# Redesigning a minibinder against a Boletales cerato-platanin

Target, cerato-platanin from Boletales (possibly a single domain of it): MKFTTVFVALATFSLHAFALNGPVEVTYNTIYDNPDTPLSATACSNGDNGLQTKGFQTLGDLPTFPFVGGIPGLTWNSPYCGSCWQLSYTSGTTTNTVYVTAVDGAWSFNLSQEAMDTLTGGLAVEKGTVTAVATQVDPSVCGM

Starting binder, 63 residues: NEERERKLREYKKELDKLMADKGELEERIPEETDPKKKKELKKMYQEVSEEAIEYVLLISALE

Predicted structure:
């Protein structure tokens, strides 16, 4: 009896994009509402994938400002710098959707207050955090 | 002048520490299972993030 057992070691994948699609925690920080917030204060500053390298200097230079924020797993010079994310929030029978540009790292989808208020129908301060459904979309949807 | 240059070096050093702390918290918070500690880490993260912006603005004003 011949049998050949081939064990293929599964390569560990970066789960950042996979882990981010689906239910996510959304928070806000007003640093993302300020059009003068420098990209040098973010993980998407310099480097080949940074947004300063692409000619943006402040958050206000981005096409979707103030619909911008930090996302989990984004580190300095991440290929996710400038990525576009659909966020959908459902409360009762109402679903609101926004598109945000990733400009920073965070432990959550950490948005401008304006973006979170648009997502939640004005509940950013009251709730502090919500769960939304994130889906990565083509960067051109955010004008990137 | 030498005072401006000294402040600039100090602020850049503080910013580097804050950015390192911010990145460490970004990794720790998702892994923390104790709700009380996780809440404390989230508060620290907000404070570190806001302080980093203050230093970037101070540096920009001096450059």
């Amino acid at each position: 009896m011949k049998f050949t057992t081939v064990f293929v070691a599964l390569a560990t994948f970066s789960l950042h994009a996979f882990a981010l699609n689906g239910p996510v925690e959304v928070t806000y920080n007003t640093i993302y509402d300020n059009p003068d917030t420098p990209l040098s204060a973010t993980a998407c500053s310099n480097g080949d994938n940074g947004l300063q390298t692409k000619g943006f200097q402040t958050l206000g230079d981005l096409p979707t400002f103030p619909f911008v924020g930090g996302i989990p797993g984004l580190t300095w010079n991440s290929p996710y710098c400038g990525s576009c994310w659909q966020l959908s929030y459902t409360s009762g029978t109402t679903t609101n959707t926004v598109y945000v540009t990733a400009v920073d790292g965070a432990w959550s989808f950490n948005l401008s207050q304006e973006a979170m208020d648009t997502l939640t129908g004005g509940l950013a301060v009251e709730k502090g955090t919500v769960t939304a459904v994130a889906t990565q979309v083509d960067p051109s949807v955010c004008g990137m | 002048n030498e005072e401006r240059e000294r402040k600039l070096r100090e602020y850049k050093k503080e910013l580097d520490k804050l950015m390192a702390d911010k990145g460490e918290l970004e990794e720790r918070i998702p892994e923390e299972t104790d709700p009380k500690k996780k809440k404390e880490l989230k508060k620290m993260y907000q404070e570190v993030s806001e302080e980093a912006i203050e230093y970037v603005l101070l540096i920009s004003a001096l450059e």

The binder addressed a mostly loop-built site with two helices. From helix 1, K22 formed a salt bridge with target D104, E26 lay against target G105 and A106, and I29 and P30 met target W107. From helix 2, K42 and Y45 also packed on that tryptophan, while I53 reached target I31 and V56 reached target P38 and A41.

All structures and binding outcomes here were computed, and none was measured. Each design was made from, and compared with, the best one up to that point, called the template.

## Helix 1 and its neighbors along target T75 and W107

According to the model, P30M likely diminished binding by a large margin. Binder P30 had rested on target W107, and with methionine there the complex could not be placed reliably. That left no new contacts to explain the result, and the starting binder remained the template.

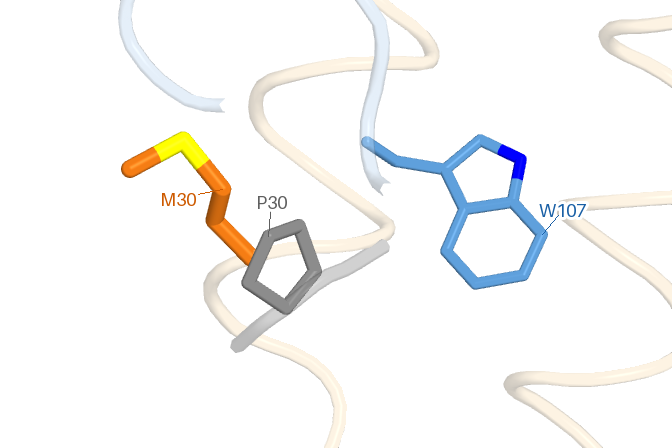
P30M near target W107, with the variant laid onto the earlier pose, the old side chain in gray, the new one in orange and the target in blue. In every panel, a dashed line is a polar contact in that particular model; only those that persist from model to model count as bonds in the text.

Applied to the template, A20S + G23Q was predicted to favor binding. Binder position 20 had no consistent contact before or after, but Q23 reached target T75, which glycine had not, and binder V56 picked up target S40. The added reach of glutamine is a plausible cause, though the substitutions were not tested apart. Both were carried into the new template.

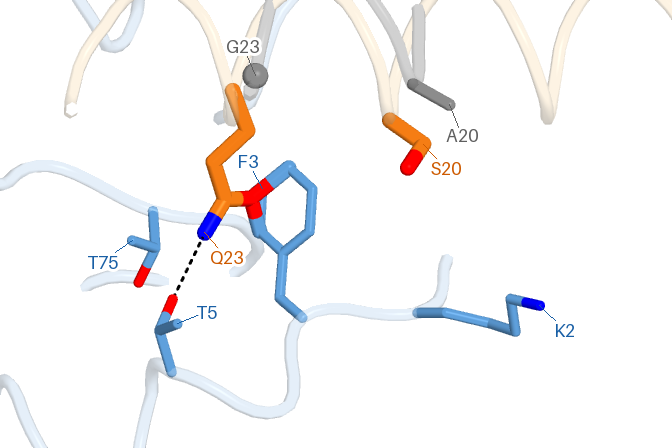
G23Q + A20S with target K2, F3, T5 and T75.

For E26Q + P30M, the computed call was much weaker binding. Binder Q26 kept the packing on target G105 and A106, and M30 touched target H16 as well as W107. Binder K22 traded its hydrogen bond to the target G105 backbone for one to A41, and binder Q46 bonded to target N29. These contacts did not explain so large a drop, and the pair was not kept.

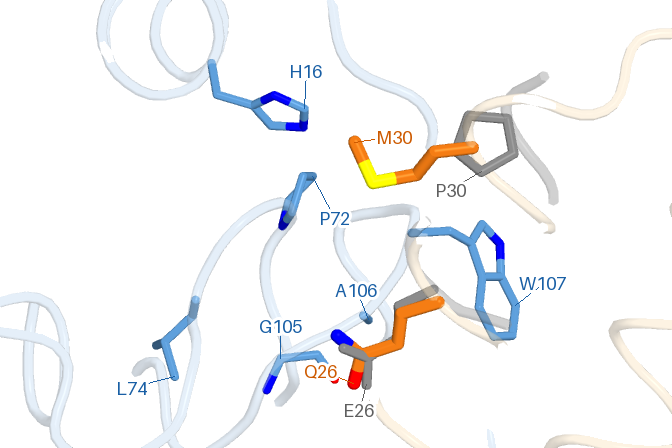
E26Q + P30M with target H16, P72, L74, G105, A106 and W107.

Predicted affinity after E26L + Q46L was sharply reduced. Binder E26 had packed on target G105 and A106, and Q46 had only grazed target N29. The variant gave no trustworthy pose. Leucine cannot hydrogen-bond through its side chain, which might matter beside exposed backbone or an asparagine, but either substitution could have been responsible.

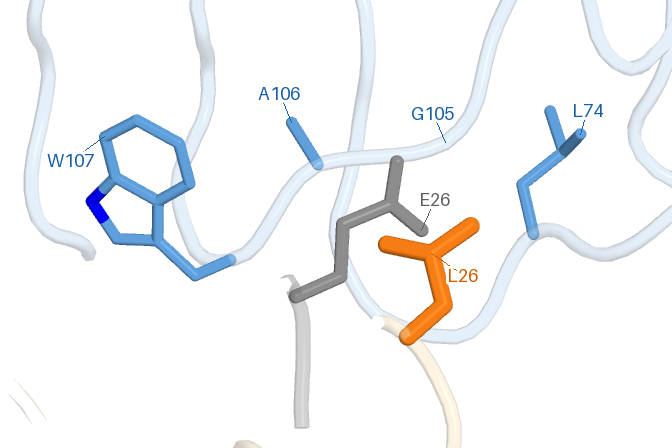
E26L with target L74, G105, A106 and W107.

Given E27M + I29R, the binder was expected to bind far worse. Binder E27 had no regular partner, whereas I29 had packed on target W107, and the model found no convincing placement afterward. Replacing a compact hydrophobic contact with a long, charged side chain is the likelier cause, although this design did not isolate it.

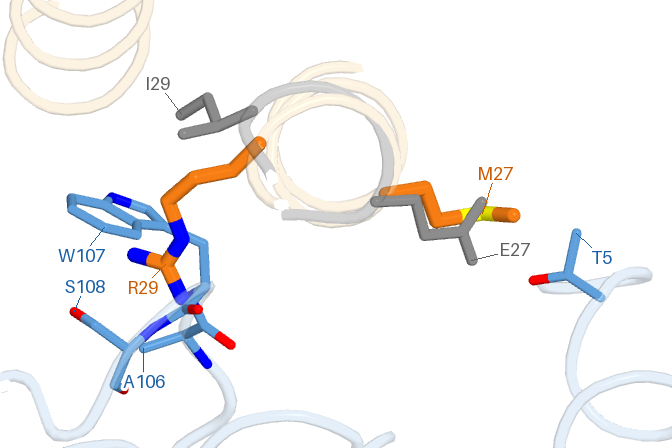
I29R + E27M laid onto the earlier pose, with target T5, A106, W107 and S108.

## The edges near target N29, T42 and G105

In the prediction, E50A was harmful to binding. Binder E50, on helix 2, had just brushed target N29 and I31, and alanine made no lasting contact. Even that light touch may have been useful, so the glutamate stayed.

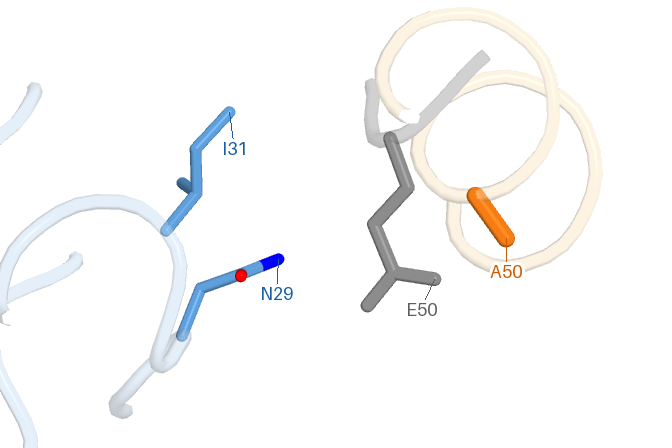
E50A with target N29 and I31.

The model indicated that M19Y + Q23D likely diminished binding. Binder M19 had packed on target A41 and T42, while tyrosine instead hydrogen-bonded to the backbone of target S40. The shorter, charged D23 lost the contact that Q23 had made with target T75. The new bond apparently did not repay the lost packing, and neither substitution was kept.

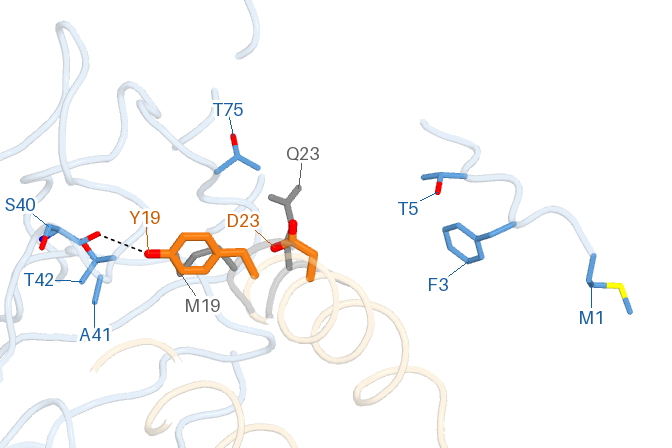
M19Y + Q23D with nearby target residues, including S40, A41, T42 and T75.

On the same template, E50D was computed to disfavor binding. Aspartate preserved the negative charge but, like alanine, lost the glancing contact with target N29 and I31. Together the two designs suggested that charge alone was not enough at binder position 50, and that glutamate's length mattered.

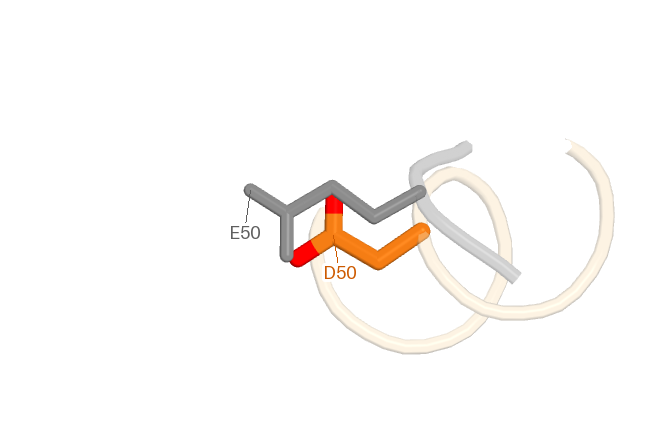
E50D with the old binder laid onto the new pose and no target residue close enough to be drawn.

E26R + I53V came out with weaker predicted binding. Binder R26 touched target A106 but no longer G105, while V53 still met target I31. Binder L57 gained target P38, but M19 lost target A41 and T42, and K22 lost its bond to the target G105 backbone. The losses were concentrated on helix 1, perhaps because arginine seated it less well, though the valine may have contributed. The template was unchanged.

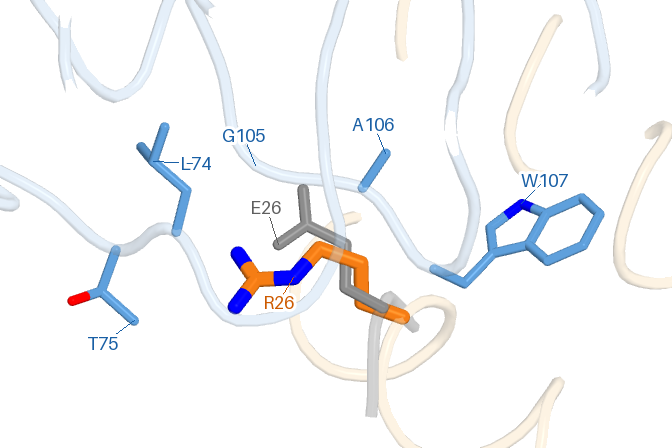
E26R with target L74, T75, G105, A106 and W107.

## Binder position 29 against target W107

Modelled affinity after I29A fell steeply. The binder's isoleucine had lain against target W107, and with only a methyl group left, no dependable pose emerged. An indole ring offers a broad nonpolar face, and alanine was probably too small to cover it.

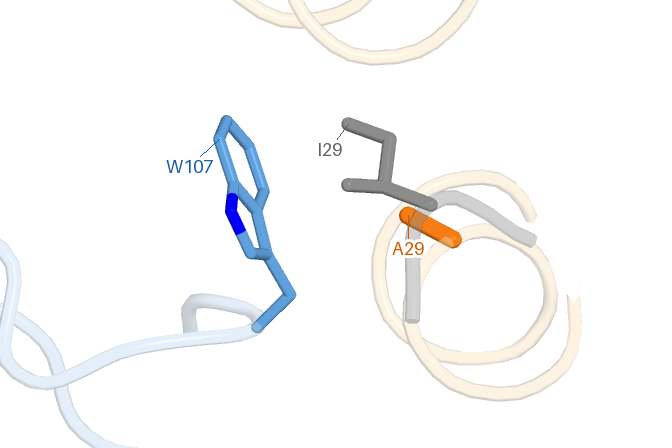
I29A beside target W107.

With I29V, the binder was predicted to bind worse. Valine, one carbon smaller than isoleucine, still packed on target W107, and the penalty was milder than for alanine. That order suggested that the amount of hydrophobic surface at this position mattered, so I29 stayed.

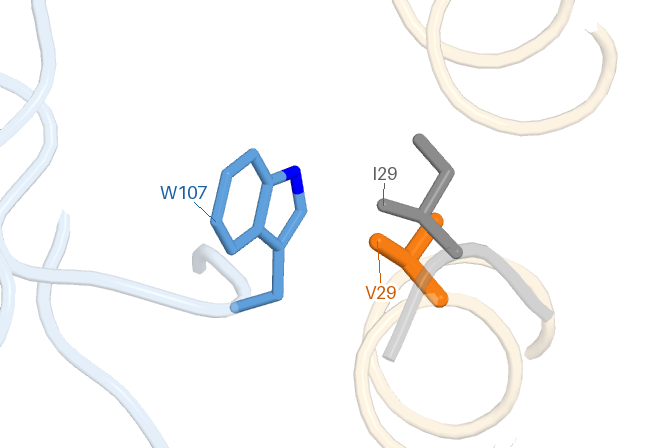
I29V beside target W107.

## The target's P38–T42 and P72–W76 stretches

For predicted binding, M19Y + V56K was very harmful. Binder M19 had packed on target A41 and T42, and V56 on target P38, S40 and A41. The variant could not be docked with confidence. Lysine plausibly brought too much length and charge to a close-fitting, uncharged patch, but the tyrosine could share the blame.

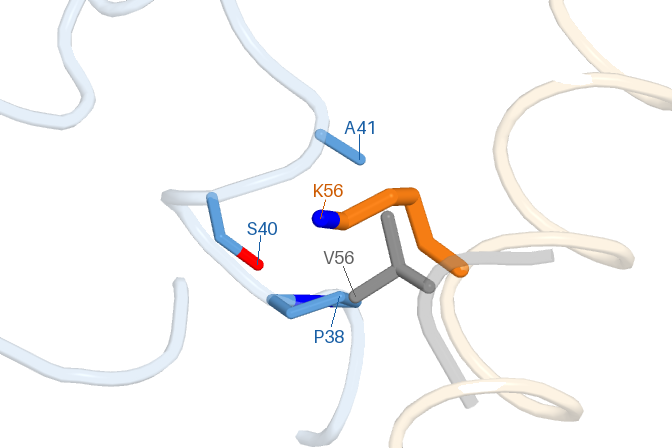
V56K with target P38, S40 and A41.

By the model's estimate, E26Q + V56A greatly enhanced binding. Binder Q26 retained the packing on target G105 and A106 and added hydrogen bonds to the backbone of target L74 and A106. Unlike a carboxylate, an amide can donate to backbone carbonyls. Binder A56 kept valine's partners, target P38, S40 and A41. Elsewhere, binder L57 reached target P38 and Q46 bonded to target N29, although K22 lost its bond to target G105.

The smaller residue at 56 may have let the helices settle more closely, since Q26 had not made those backbone bonds in the earlier design with V56. The pair became the new template.

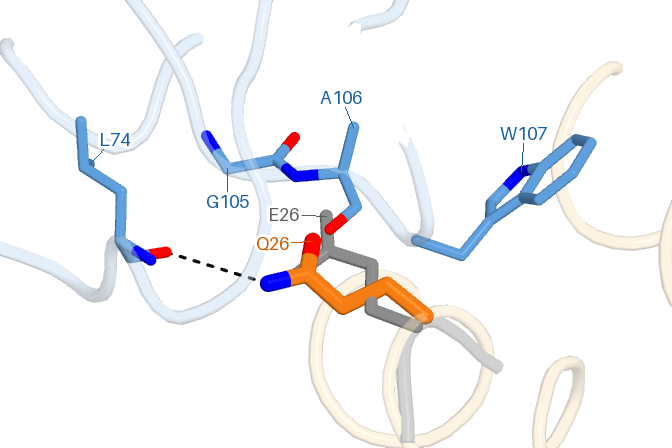
E26Q with target L74, G105, A106 and W107.

Added to this template, P30M was predicted to favor binding. Where proline had met only target W107, methionine also reached target H16, P72 and G73. Binder Q23 gained a hydrogen bond to the backbone of target W76 and K22 gained one to that of target A41, while binder I53 and A56 lost touch with A41. M30 was carried forward.

This sequence differed from the much poorer E26Q + P30M design only by V56A, so the alanine made the difference in that background. A flexible methionine could apparently use the extra surface only when the rest of the binder sat suitably.

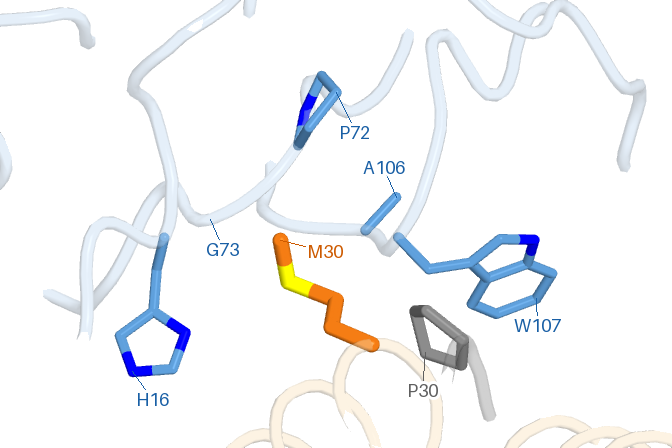
P30M with target H16, P72, G73, A106 and W107.

The computed verdict on Q23L was much weaker binding. Leucine still packed on target T75 but could not reproduce glutamine's hydrogen bond to the target W76 backbone. As this substitution stood alone, it was good evidence that binder position 23 benefited from the amide as well as from packing.

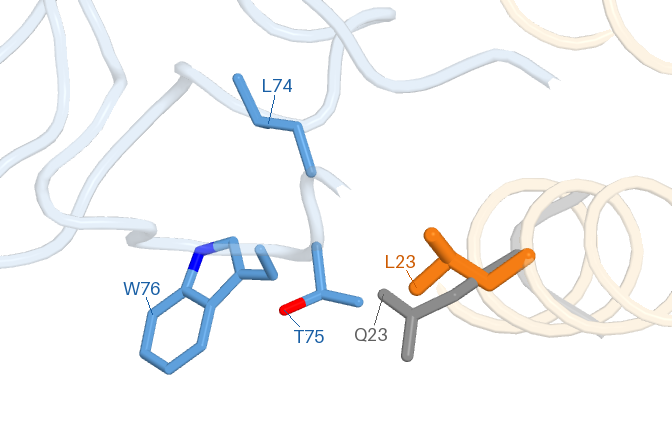
Q23L with target L74, T75 and W76.

## Binder lysines facing target D104–W107

Expected affinity after K42F was greatly reduced. Binder K42 had packed on target W107, and phenylalanine touched both A106 and W107, but the pose shifted. Binder Y45 gained a hydrogen bond to target D104 and packing on G105, and E50 bonded to target N29. Meanwhile binder M19 lost target T42, and Q23 lost both T75 and W76. The rigid ring seemed to buy local contact at the expense of helix 1, and K42 was retained.

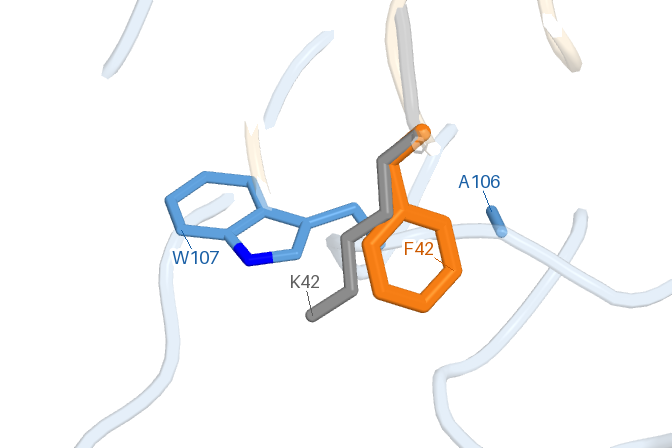
K42F with target A106 and W107, with the old binder laid onto the new pose.

Carrying K22V + A56S, the binder was predicted to bind far worse. Binder K22 had supplied the salt bridge to target D104 and a hydrogen bond to the target A41 backbone, and A56 had packed on target P38. No reliable pose remained. A valine side chain can make neither of lysine's interactions, and serine put a hydroxyl beside a nonpolar ring, so either could have hurt.

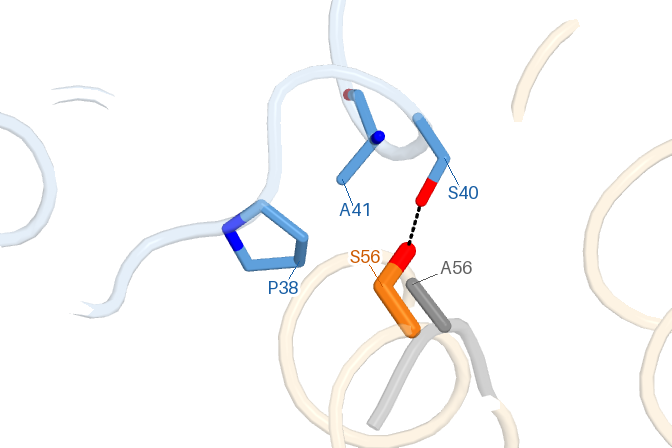
A56S with target P38, S40 and A41.

## What this target wants from a binder

The best design carried A20S + G23Q + E26Q + P30M + V56A. It had a confidently modelled interface and far better predicted binding than the start.

Final binder: NEERERKLREYKKELDKLMSDKQELQERIMEETDPKKKKELKKMYQEVSEEAIEYALLISALE

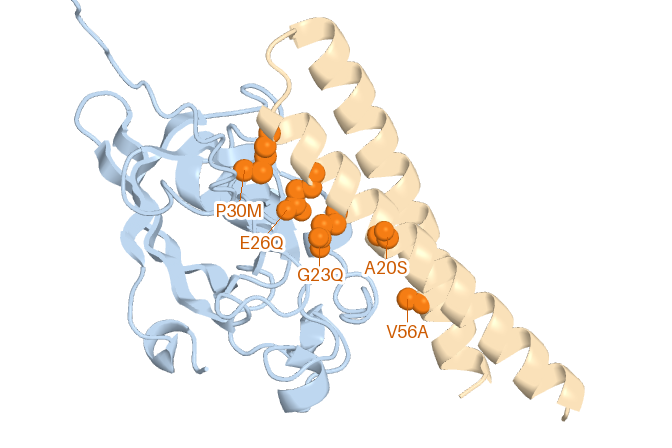
The final complex, with the target in pale blue, the binder in pale orange and the side chains that differ from the start as orange spheres.

The predictions favored surrounding target W107 with binder I29, M30, K42 and Y45. Position 29 did best with isoleucine's full hydrophobic bulk, and 42 with a flexible lysine rather than phenylalanine. Methionine at 30 helped only in the background that included Q26 and A56.

Along the exposed target backbone, the models favored glutamines, with binder Q23 bonding to target W76 and Q26 to target L74 and A106. The best design also kept binder K22 paired with target D104, Q46 bonded to target N29, and the long E50 side chain. Nonpolar contacts completed the interface, with binder M19 on target A41 and T42, I53 on target I31 and T37, and a small A56 beside L57 on target P38.

The predictions argued against shortening binder I29 or E50, making position 23 hydrophobic, or placing phenylalanine at 42. Designs with tyrosine at 19, valine at 22, leucine or arginine at 26, or lysine or serine at 56 also scored poorly, though each carried a second substitution.